# Shaping a nanobody against a histidine phosphatase family protein

The target is a histidine phosphatase family protein from Actinomycetota.

Target sequence: MTLYLVRHGSAGARDDSDPHDDDRPLDPIGHQQAERIRDWLVHESPVVVRSSPYRRCVQTVDPLAAALGLDVVVDERLAEGTPIEESWALVEELVTTTAVLCSHGDVIPELVSRAQRRGMVVPGKSGCSKGSVWALRHWDDRTFATGLYTPVRV

Starting nanobody, numbered sequentially along its chain: QVQLVESGGGLAKPGGSLRLSCVATGTISRIYDAGWYRQAPGKDRELVAEIEGNGDTDYADSVKGRFTISRDDAKNAVYLQMSDLKSEDTAVYYCNIDAKVPGSPSKDGDDYWGQGTRVTVSS

Every structure and binding effect here is computed, so each is a plausible estimate rather than a measurement.

## The CDR3 loop

The first candidate carries G109K in the binder's CDR3 and is predicted to bind worse than the starting design, which remains the reference. Gly109 only grazes the target's Arg7, and with lysine the model cannot place the binder reliably. A long, positive side chain may be unwelcome beside that arginine.

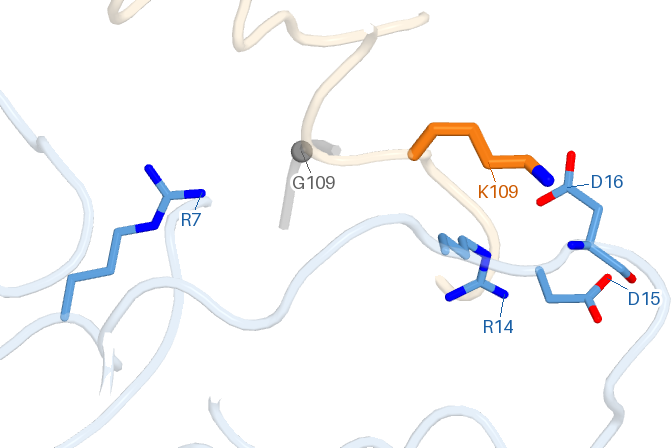
G109K laid onto the earlier pose, with the old residue in gray, the new one in orange, and target Arg7, Arg14, Asp15 and Asp16 in blue. Each close-up shows one of several predicted models, with close polar atoms joined by dashes; a bond that most other predictions lack is treated as absent in the text.

With D111E, also in CDR3, the modelled interface deteriorates. Asp111 forms a salt bridge with target Lys130, whereas the glutamate candidate has no dependable binding geometry. Since the charge is unchanged, side-chain length probably matters here.

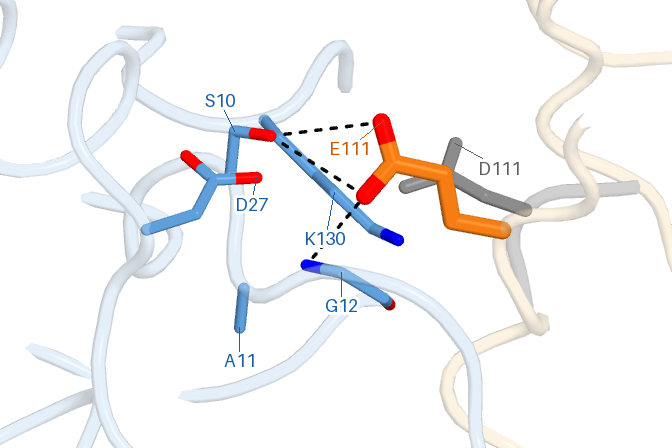
D111E with target Ser10, Gly12, Asp27 and Lys130.

D108T makes the nanobody less likely to bind, by the model. Asp108 of CDR3 forms salt bridges with target Arg7 and Arg56 and hydrogen bonds with His8 and His104. The threonine candidate's placement is uncertain, but a short, neutral side chain seems poorly suited to this basic pocket.

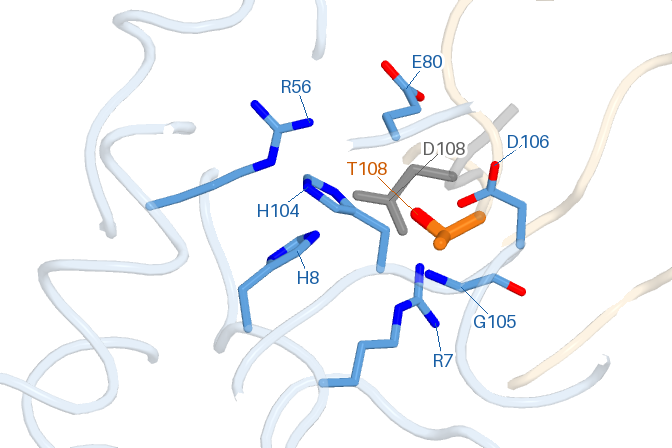
D108T laid onto the earlier pose, among target Arg7, His8, Arg56 and His104.

## Around target Arg153 and Lys130

The next candidate combines E50V in CDR2 with D98E in CDR3 and is predicted to bind far better, becoming the reference. Glu50 hardly reaches target Arg153, while Val50 rests against it. Asp98 pairs with target Arg7 and Lys130, and Glu98 keeps only the Arg7 bridge.

Elsewhere, binder Asp33 gains a salt bridge to Arg153 and Tyr37 meets target Ile29, although Pro105 leaves target Arg14. Valine may suit the hydrocarbon stretch of the Arg153 side chain, but the contributions of the two substitutions cannot be separated.

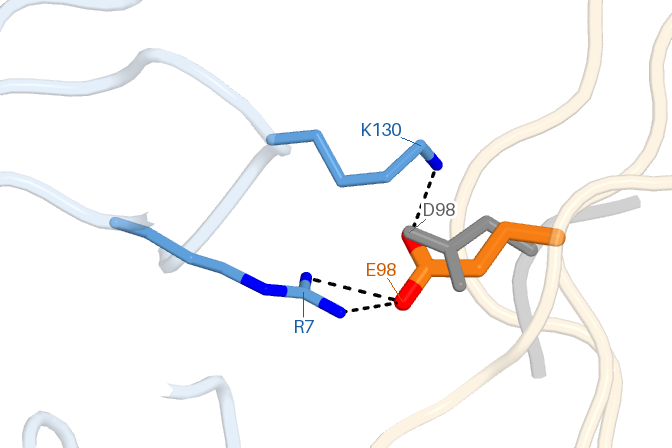
D98E with target Arg7 and Lys130.

The modelled interface deteriorates sharply with D111P. In the reference, Asp111 lies against target Gly12 and pairs with Lys130; with proline, no trustworthy arrangement emerges. Proline removes the charge and constrains the backbone. Together with the glutamate result, this suggests a need for a short acid.

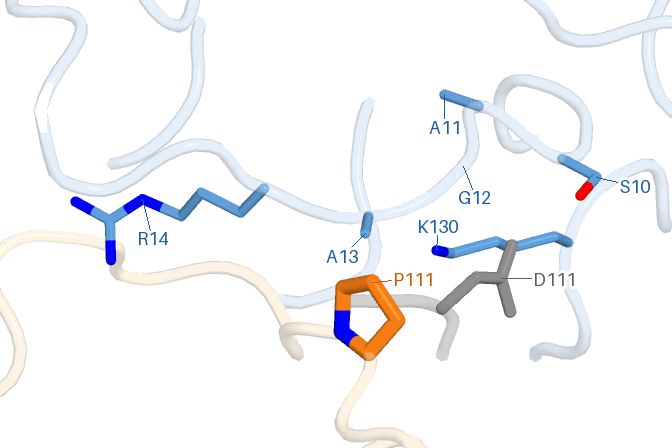
D111P with target Ser10, Gly12, Ala13 and Lys130.

D33S, in CDR1, is predicted to bind worse. Asp33 hydrogen-bonds to target Ser129 and pairs with Arg153, while serine merely brushes Ser129. Binder Val50 and Glu52 also lose their Arg153 contacts, so the aspartate may hold that arginine in place for its neighbours.

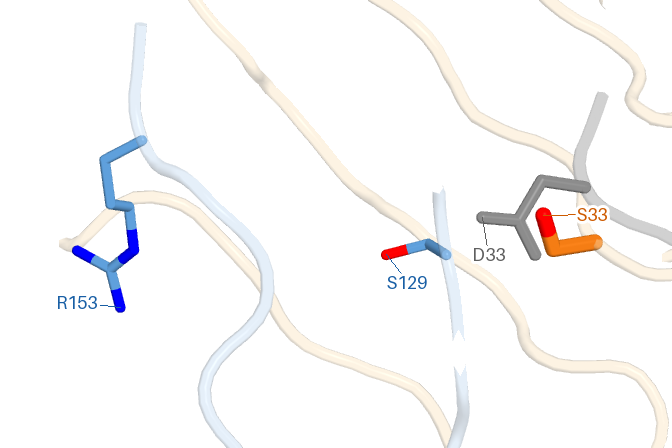
D33S with target Ser129 and Arg153.

## The CDR2 edge and the basic pocket

With D56N in CDR2, the modelled interface improves greatly, and the substitution joins the reference. Asp56 makes only glancing contact with target Lys125. Asn56 settles against it and hydrogen-bonds to the backbone of target Ser126. Unlike a carboxylate, an amide can donate a hydrogen bond, which may be worth more here than a negative charge near lysine.

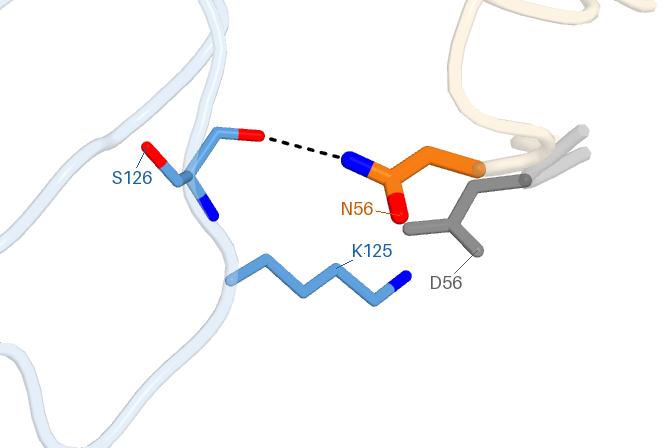
D56N with target Lys125 and Ser126.

Back in CDR3, D108E is predicted to bind better and is carried forward. In the reference, Asp108 pairs with target Arg7 but no longer with Arg56. Glu108 bridges both, hydrogen-bonds to His104 as well as His8, and fits against these histidines and Gly105. The extra methylene apparently lets the acid fill the pocket, even though the target's negatively charged Glu80 stays close.

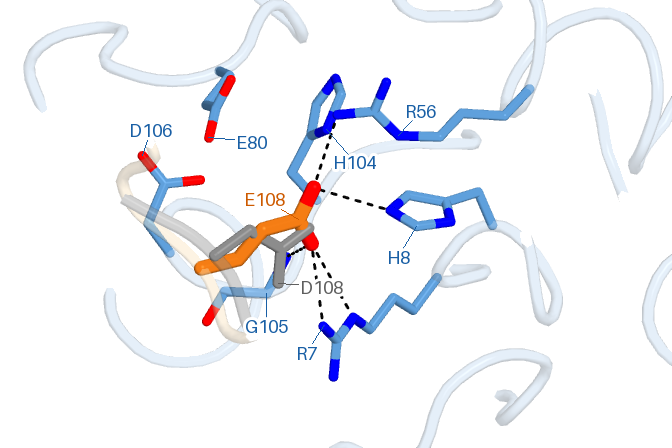
D108E among target Arg7, His8, Arg56, Glu80 and His104.

G109D leaves the nanobody much less likely to bind, by the model. Gly109 now hydrogen-bonds through its backbone to target Lys130. Aspartate forms salt bridges with Arg7 and Lys130, but binder Glu98 loses its own bridge to Arg7. The added acid may be competing for a partner that is already engaged, so a new salt bridge need not be a net gain.

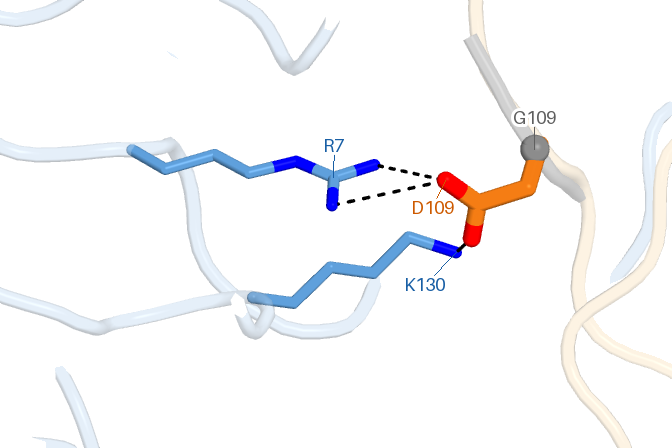
G109D with target Arg7 and Lys130.

The E108N candidate is predicted to bind far worse. Asparagine gives up glutamate's links to the target's pocket arginines and histidines, hydrogen-bonding to Glu80 and Asp106 instead. Binder Gly109 also loses its bond to Lys130. As with threonine, polarity seems unable to stand in for negative charge.

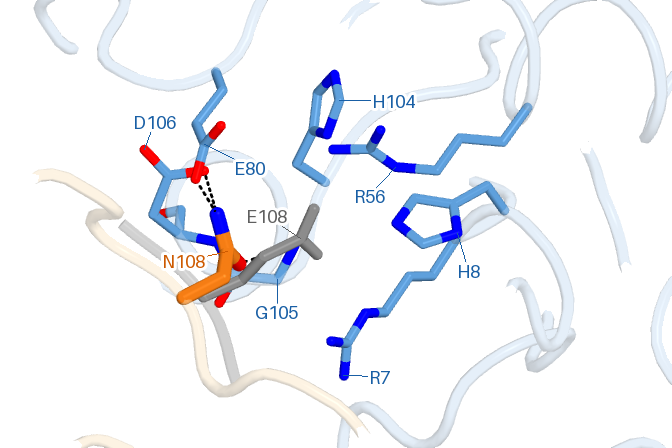
E108N among target Arg7, Arg56, Glu80, Gly105 and Asp106.

## Around target Ser126

N56D restores the original CDR2 residue, and the modelled interface deteriorates. Asparagine's bond to the target Ser126 backbone disappears, and contact with Lys125 becomes marginal. Binder Glu52 and Asn54 lose hydrogen bonds too, suggesting that Asn56 helps seat the whole loop.

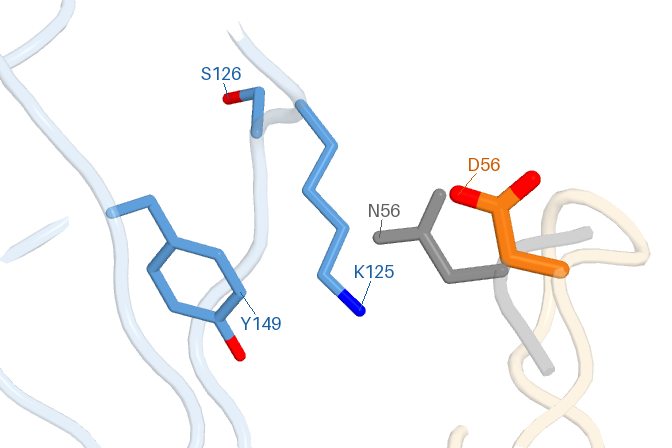
N56D with target Lys125, Ser126 and Tyr149.

The same exchange nearby, N54D, is predicted to weaken binding. Asn54 hydrogen-bonds to the backbone of target Ser126, which Asp54 scarcely contacts, and binder Asn56 loses its bond there as well. This stretch of backbone appears to prefer amides to acids.

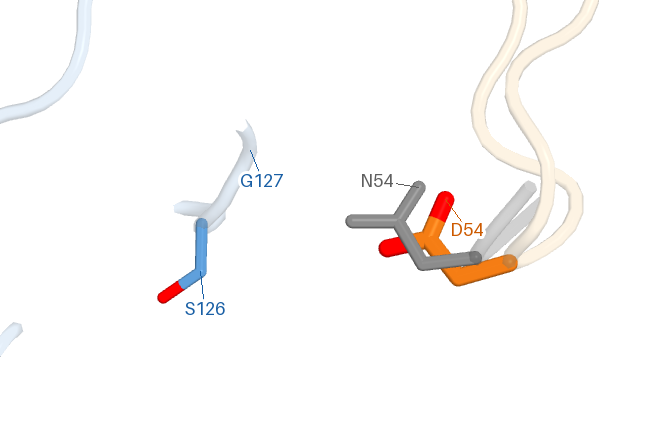
N54D with target Ser126 and Gly127.

By the model, N56K makes binding far less likely. Lysine lies against target Pro151, abandoning asparagine's contacts with Lys125 and Ser126. Losses extend to CDR3, including the salt bridge from Asp110 to target Arg24. With either charge faring worse at position 56, a compact, neutral hydrogen-bonding group looks like the better fit.

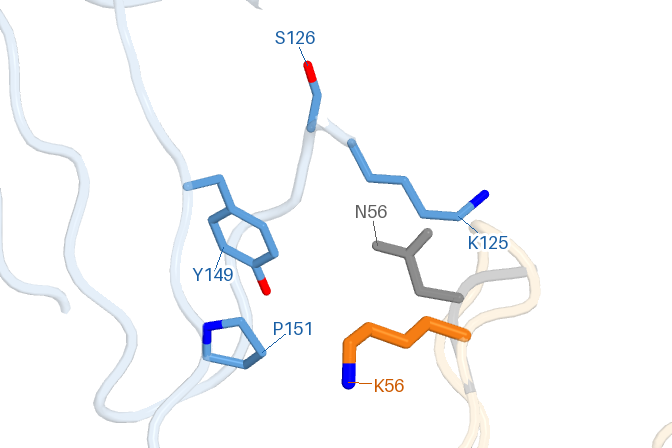
N56K with target Lys125, Ser126, Tyr149 and Pro151.

## Across CDR2 and CDR3

Pairing E52D in CDR2 with E108N in CDR3 gives a candidate predicted to bind far worse. Glu52 hydrogen-bonds to target Ser129 and Tyr149 and pairs with Arg153, whereas the shorter Asp52 only skims Ser126. Asn108 again forfeits the pocket's salt bridges. Because E108N is very damaging alone, the cost of E52D remains unclear.

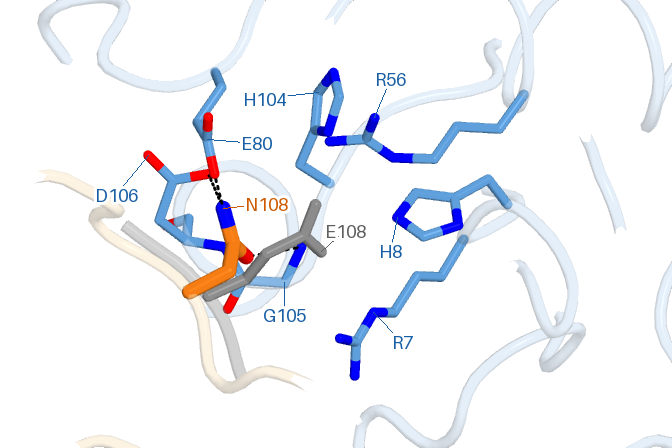
E108N with target Arg7, His8, Arg56, Glu80 and Asp106.

With P102Y in CDR3, the modelled interface improves, and this candidate becomes the reference. Neither proline nor tyrosine touches the target consistently, although binder Asp110 gains a hydrogen bond to the backbone of target Arg14. Replacing proline may let the loop adjust, but contacts at position 102 do not explain the gain.

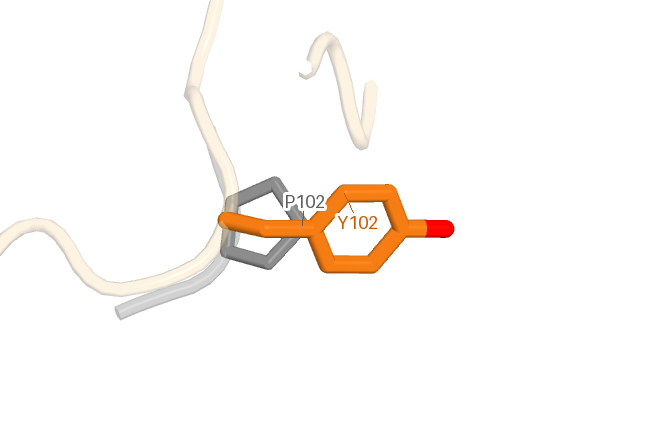
P102Y, with no target residue near enough to be drawn.

G109D, tried on this updated reference, is predicted to bind much worse. Aspartate keeps glycine's backbone bond to target Lys130 and adds salt bridges with Arg7 and Lys130. Yet binder Glu98 again loses Arg7, and Glu52 loses its bond to target Tyr149. Since lysine also fares poorly here, the loop may depend on glycine's small size or flexibility.

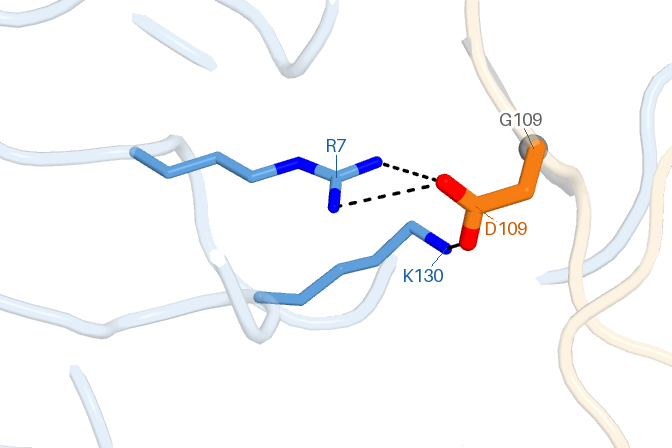
G109D beside target Arg7 and Lys130.

## The whole interface

The best design carries E50V, D56N, D98E, P102Y and D108E, and is predicted to bind far better than the starting nanobody, with a confidently modelled interface.

Final sequence: QVQLVESGGGLAKPGGSLRLSCVATGTISRIYDAGWYRQAPGKDRELVAVIEGNGNTDYADSVKGRFTISRDDAKNAVYLQMSDLKSEDTAVYYCNIEAKVYGSPSKEGDDYWGQGTRVTVSS

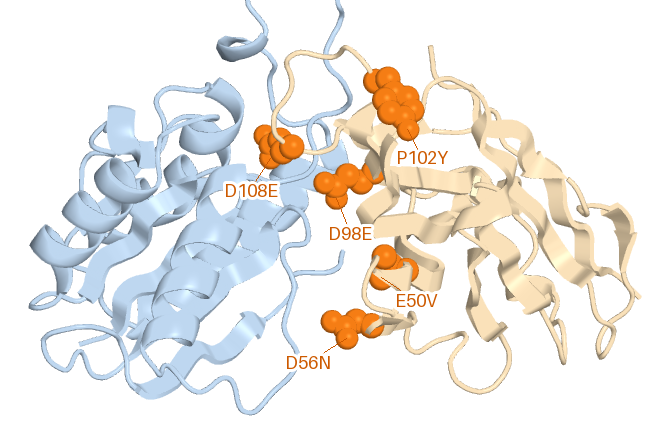
The final complex, with the target in pale blue, the binder in pale orange, and side chains that differ from the start as orange spheres.

The predictions favor a binder whose acids are matched in length and position to the target's basic residues. In CDR3, glutamate at 108 reaches into the pocket of Arg7, His8, Arg56 and His104, while the shorter aspartate at 111 suits Lys130. In the final design, Glu98 pairs with target Arg7 and Lys130, and Asp110 with Arg24. Tyrosine is favored over proline at 102, perhaps indirectly.

Around target Arg153, the favored arrangement has binder Asp33, Glu52 and Asp58 supplying charge, with Leu47 and Val50 supplying nonpolar contact. The target's Ser126 backbone is best served by neutral asparagines at 54 and 56.

The predictions argue against removing the acid at 33 or 108, putting glutamate or proline at 111, and placing an acid at 54 or either charge at 56. They also favor leaving glycine at 109, even where a replacement offers new salt bridges.